A phenylalanine on a β-strand lay within the binding site, its aromatic ring in reach of two binder helices. It belonged to the target, the molybdopterin synthase sulfur carrier subunit from Alphaproteobacteria, and the binder was a helical miniprotein of 63 residues. All structures and outcomes here were computed with a structural model, so they are plausible predictions that no measurement has confirmed.

Target sequence: MKILYFAQLKESIGKDEDIIDFSSEISVNQLIQELILKGEKYRKSFKEIKNMRCAVNCEYITNYDKLLKNKDEIAFFPPVTGG

Starting binder: MSEEEKEAEKIYKEMLDSLPEEYKKEFKEIVEYLKKRGKMSAKSWLKQAKKFYDLFVEALKNQ

At the start, binder helix 2 ran from target V80 past F77, that phenylalanine, to C58. Helix 3 lay against target R53 and Y60. Each variant was built on the running best and compared with it.

The first variant combined E26M, I30W and Q48Y, and the predicted effect was negative. On helix 2, E26 had touched target V80 and I30 target F77, while Q48 on helix 3 had hydrogen-bonded to the backbone of target Y60. The model could not place the variant reliably. The new rings may have been too bulky, but no swap could be blamed individually.

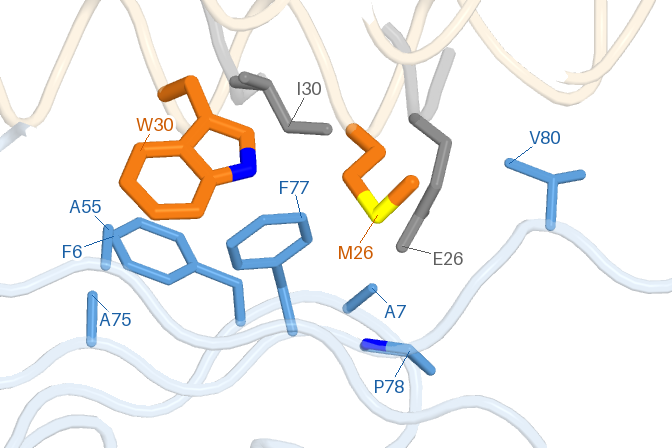
E26M and I30W near target F6, F77 and V80, with old side chains in gray, new ones in orange and target residues in blue. These views use one predicted model apiece and draw its polar contacts as dashes; some don't hold up in repeat predictions, and the text doesn't count them.

With E26M, S44K and A59E, the binder was more likely to bind, by the model. The flexible, nonpolar M26 reached target A7 and P78 as well as V80. On helix 3, A59 had lacked a steady partner, whereas glutamate formed a salt bridge with target R53, although binder F52 lost its contact with that arginine. Position 44 made no lasting contact in either form. The added packing and the charge pair probably explained the gain, and all three swaps entered the running best.

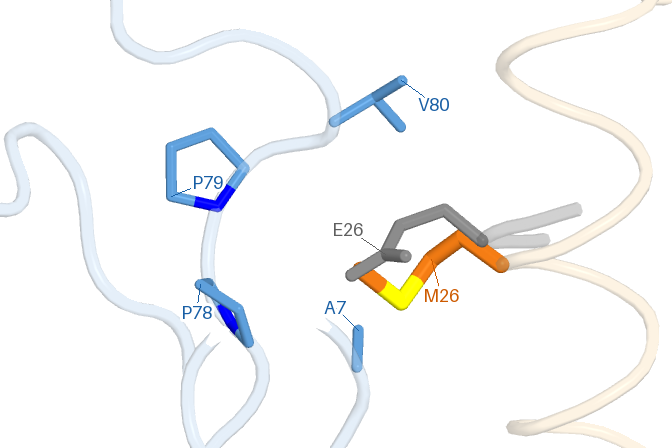
E26M beside target A7, P78, P79 and V80.

I30V left the prediction essentially unchanged and was not kept. Valine, one carbon smaller than isoleucine, still rested on target F77, and binder M26 now touched that ring too. Either branched side chain seemed to suit this spot.

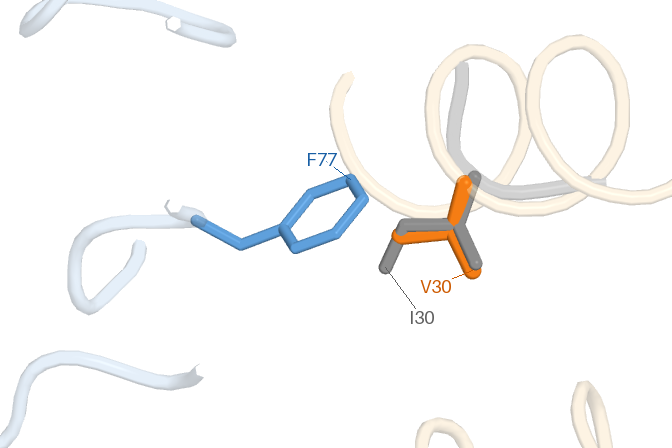
I30V beside target F77.

The variant carrying R37L, Q48H and F52W was inferior by the score. In the running best, R37 in the binder's loop paired with target E73, Q48 bonded to the backbone of target Y60, and F52 on helix 3 lay against target Y60 and F77. Leucine cannot form a salt bridge, and the other swaps changed side-chain shape, but without a dependable pose the cause remained open.

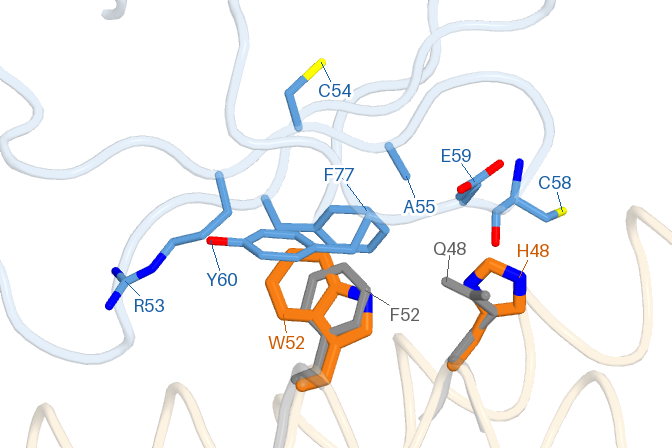
F52W and Q48H, laid onto the earlier design's pose, near target E59, Y60 and F77.

Together, E22W, E29D and L34I had a negative predicted effect. Of these helix 2 positions, 22 stayed on target V80 and 34 on target C58. E29 had touched target F6, hydrogen-bonded to the backbone of A7 and paired with K10, but the shorter aspartate kept only F6. Binder M26 also lost target A7, and Y33 lost target A75 and F77. New contacts elsewhere, including a salt bridge from binder K51 to target E59, apparently did not compensate.

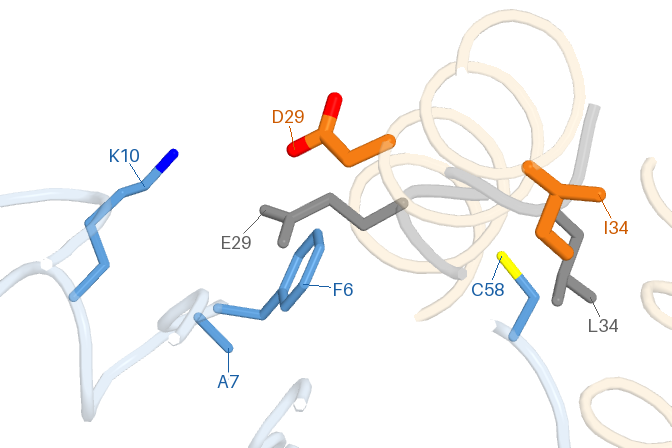
E29D and L34I with target F6, A7, K10 and C58.

E22M with Y33Q made the design less likely to bind, by the model. E22 had touched only target V80, but Y33 on helix 2 had spread across target L4, F6, C58, A75 and F77. No trustworthy pose emerged. Polar glutamine is a poor substitute for a ring on such a hydrophobic patch, which made Y33Q the likelier cause, though it was not isolated.

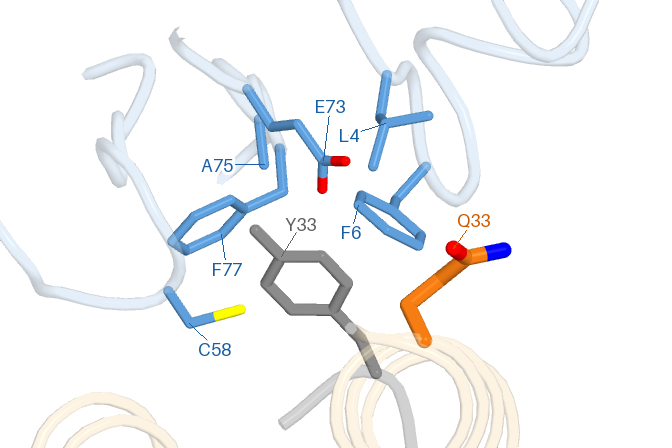
Y33Q among target L4, F6, C58, E73, A75 and F77.

For E22K, R37E and F52D, the predicted effect was strongly negative. The model found no convincing arrangement, so the old contacts were the only guide. Position 22 had lain on target V80. R37E would set a negative charge beside its former partner, target E73, and F52D would replace the ring against target Y60 and F77 with a small acid that is costly to bury.

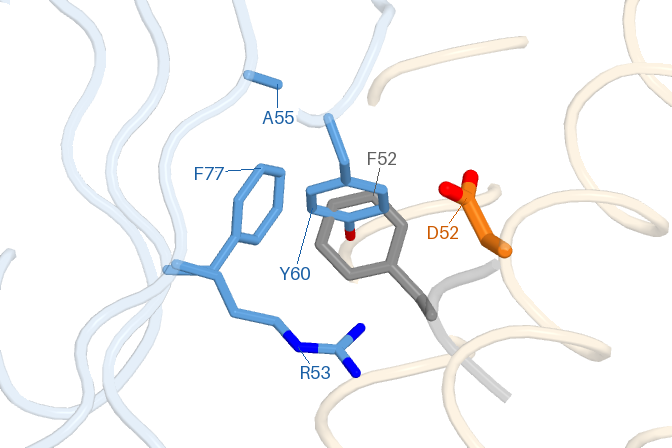
F52D near target R53, A55, Y60 and F77.

The single swap E59R was inferior by the score. Binder E59 had formed the salt bridge with target R53, and after the charge reversal the complex could not be modelled with confidence. Exchanging an attraction for a likely repulsion between two arginines was the simplest explanation.

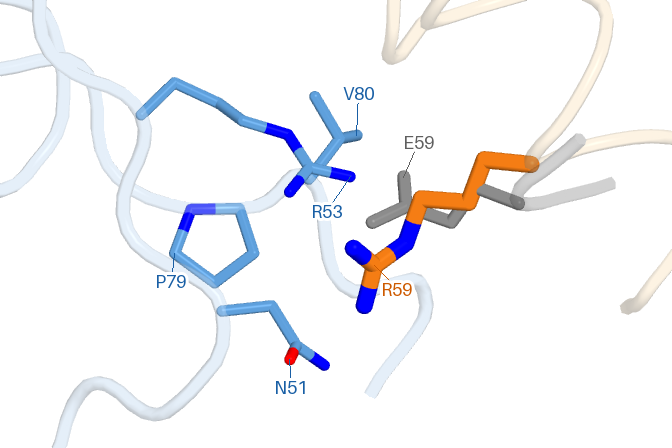
Binder E59R near target N51, R53, P79 and V80.

Y33E, also made alone, left the binder less likely to bind, by the model. The tyrosine had covered the patch around target L4, F6 and F77, while the glutamate variant had no reliable placement. This isolated position 33 and suggested that a carboxylate, which prefers water, could not replace a broad aromatic face.

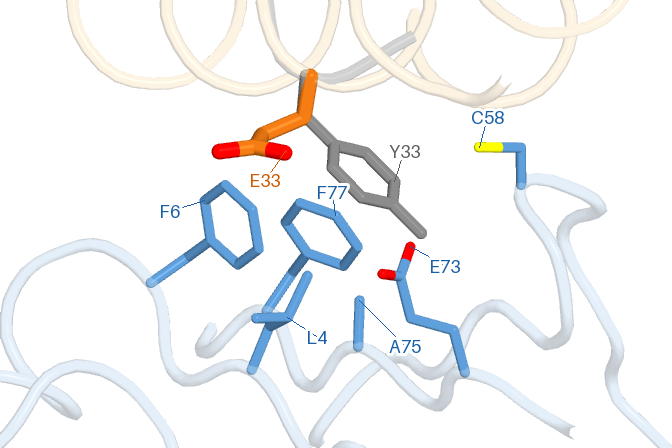
Y33E, laid onto the earlier design's pose, among target L4, F6, E73 and F77.

Combining E29D, Y33W and L55M had a neutral predicted effect, and the running best stood. Tryptophan covered the tyrosine's patch, added target A55 and E73, and hydrogen-bonded to the latter. D29 again kept only target F6, and M55 on helix 3 touched target R53 and Y60 as leucine had. Binder M26 lost target A7, and Q48 lost its backbone hydrogen bond. Another aromatic thus seemed acceptable at 33, although gains and losses may have cancelled.

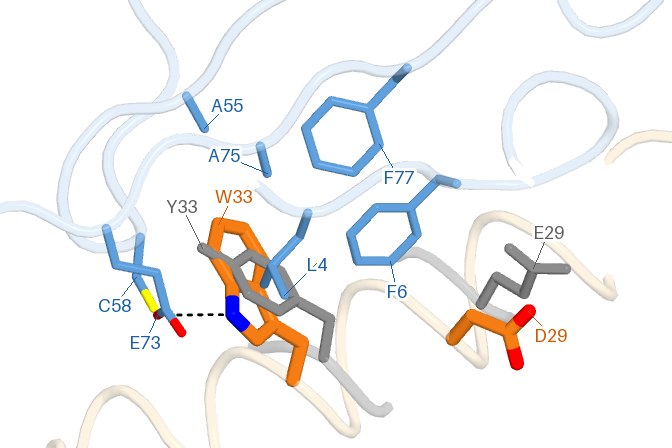
Y33W and E29D with target L4, F6, A55, E73 and F77.

The pair K36S and F56Y was superior by the score. Position 36 on helix 2 had no stable target contact before or after. On helix 3, F56 had only grazed target V80, whereas tyrosine settled against it. Binder E29 meanwhile lost its salt bridge with target K10. The closer fit at 56 was a plausible source of the gain, but the swaps were not separated, and both were carried forward.

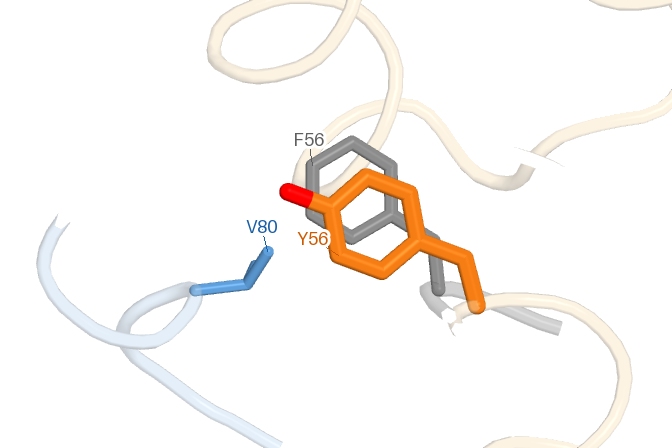
F56Y beside target V80.

L55A made the design far more likely to bind, by the model, and joined the running best. Alanine kept the leucine's contacts with target R53 and Y60, while binder M26 gained target F77 and Y56 gained target R53. The smaller side chain, which also favors a helix, may have let its neighbors seat more closely. Removing atoms can improve the fit of a whole surface.

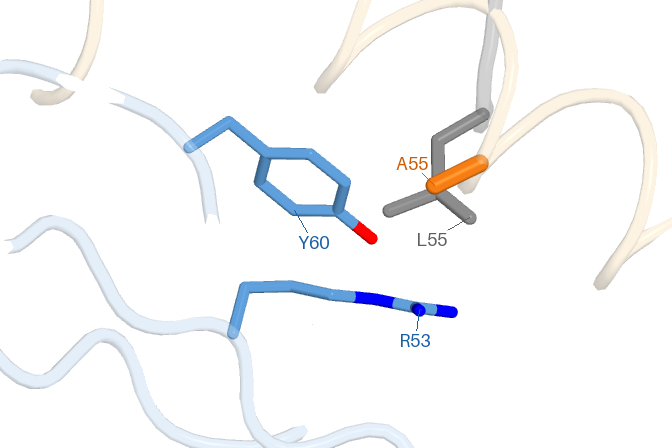
Binder L55A beside target R53 and Y60.

K10R with E22S came out about level by the score, and neither was kept. Binder position 10, on helix 1, had no regular target partner with either side chain. Serine at 22 nearly gave up the glutamate's contact with target V80, which suggested that this contact mattered little.

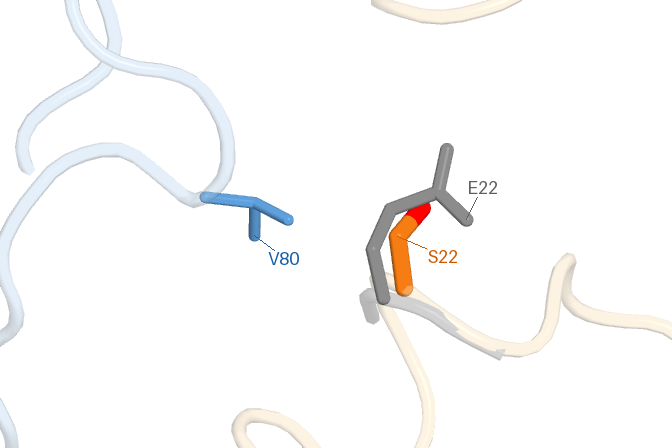
E22S beside target V80.

The predicted effect of Y23F with Y56E was strongly negative. Without its hydroxyl, residue 23 on helix 2 only brushed target V80. Y56 had lain against target R53 and V80, and glutamate traded that packing for a salt bridge with R53. Other contacts appeared, including hydrogen bonds from the binder's A55 backbone to target R53 and from binder E59 to target N51. These polar gains apparently could not make up for uncovering V80, though each swap's share was unknown.

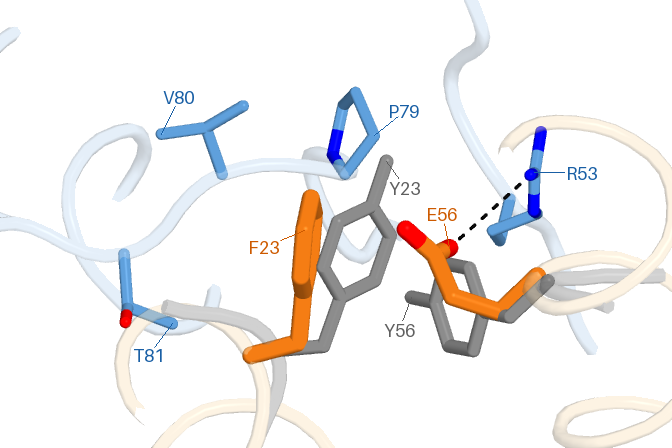
Y56E and Y23F near target R53, P79, V80 and T81.

A variant with M26E and Y56M was far inferior by the score. Back at glutamate, position 26 kept target V80 and paired with R53, but lost A7, F77 and P78. M56 held target R53 and let go of V80. Binder E29 also stopped resting on target A7, while F52 gained target A55. Again, a new salt bridge seemed a poor exchange for nonpolar packing.

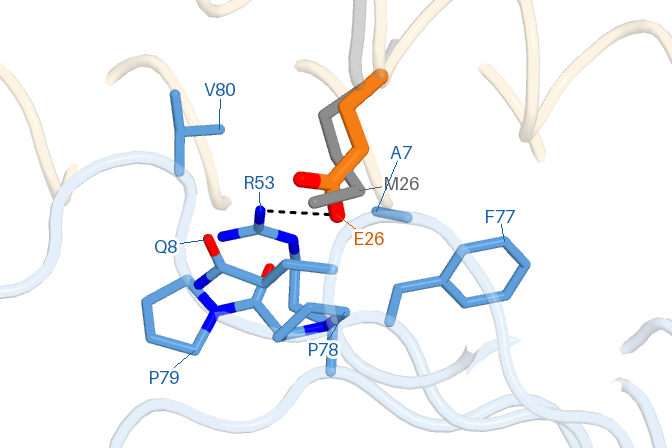
M26E near target A7, R53, F77, P78 and V80.

E22S with M40L left the design about as likely to bind, by the model, and was not adopted. Serine again made only glancing contact with target V80. In the binder's loop, leucine lay on target C58 as methionine had, so either hydrophobic residue appeared to serve.

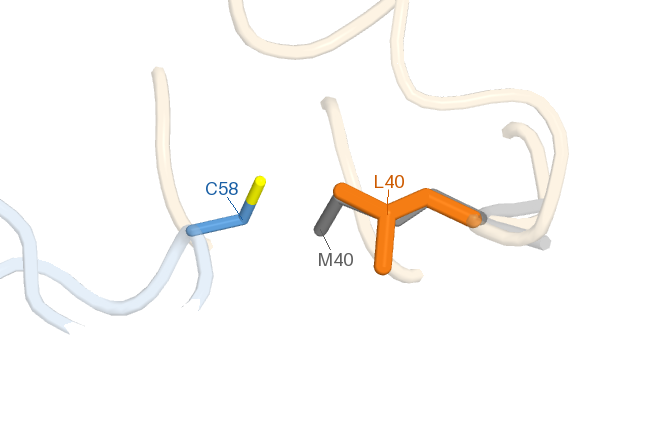
M40L beside target C58.

The best design overall carried E26M, K36S, S44K, L55A, F56Y and A59E. It was far superior to the start by the score, and its interface was predicted with confidence.

Final binder: MSEEEKEAEKIYKEMLDSLPEEYKKMFKEIVEYLKSRGKMSAKKWLKQAKKFYDAYVEELKNQ

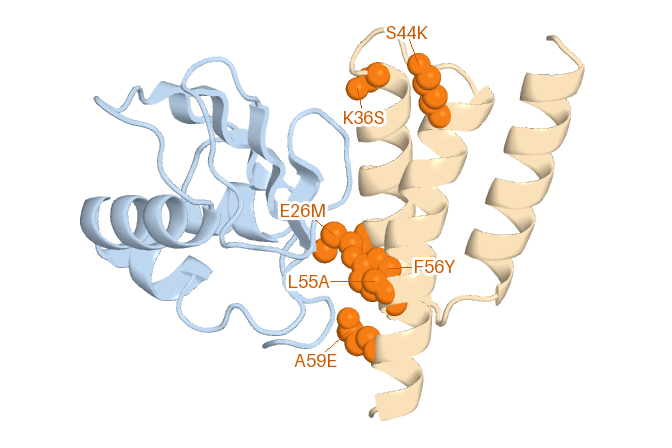
The whole final complex, with the target in pale blue, the binder in pale orange and the side chains that differ from the start as orange spheres.

Against this target, the predictions favored broad nonpolar coverage from binder helix 2. That meant an aromatic at 33 over target L4, F6, C58, A75 and F77, methionine at 26 across target A7, F77, P78 and V80, and a branched hydrophobic residue at 30. On helix 3 they favored a small alanine at 55, tyrosine at 56 against target R53 and V80, and an acid at 59 to pair with R53.

The best design also retained binder Y23, E29, R37, Q48 and F52, although these were changed only alongside other swaps. Binder positions 22 and 40 looked more tolerant. The predictions disfavored glutamate or glutamine in place of the ring at 33, arginine at 59, and variants that put an acid at 26, 52 or 56 at the expense of packing, even where it gained a salt bridge.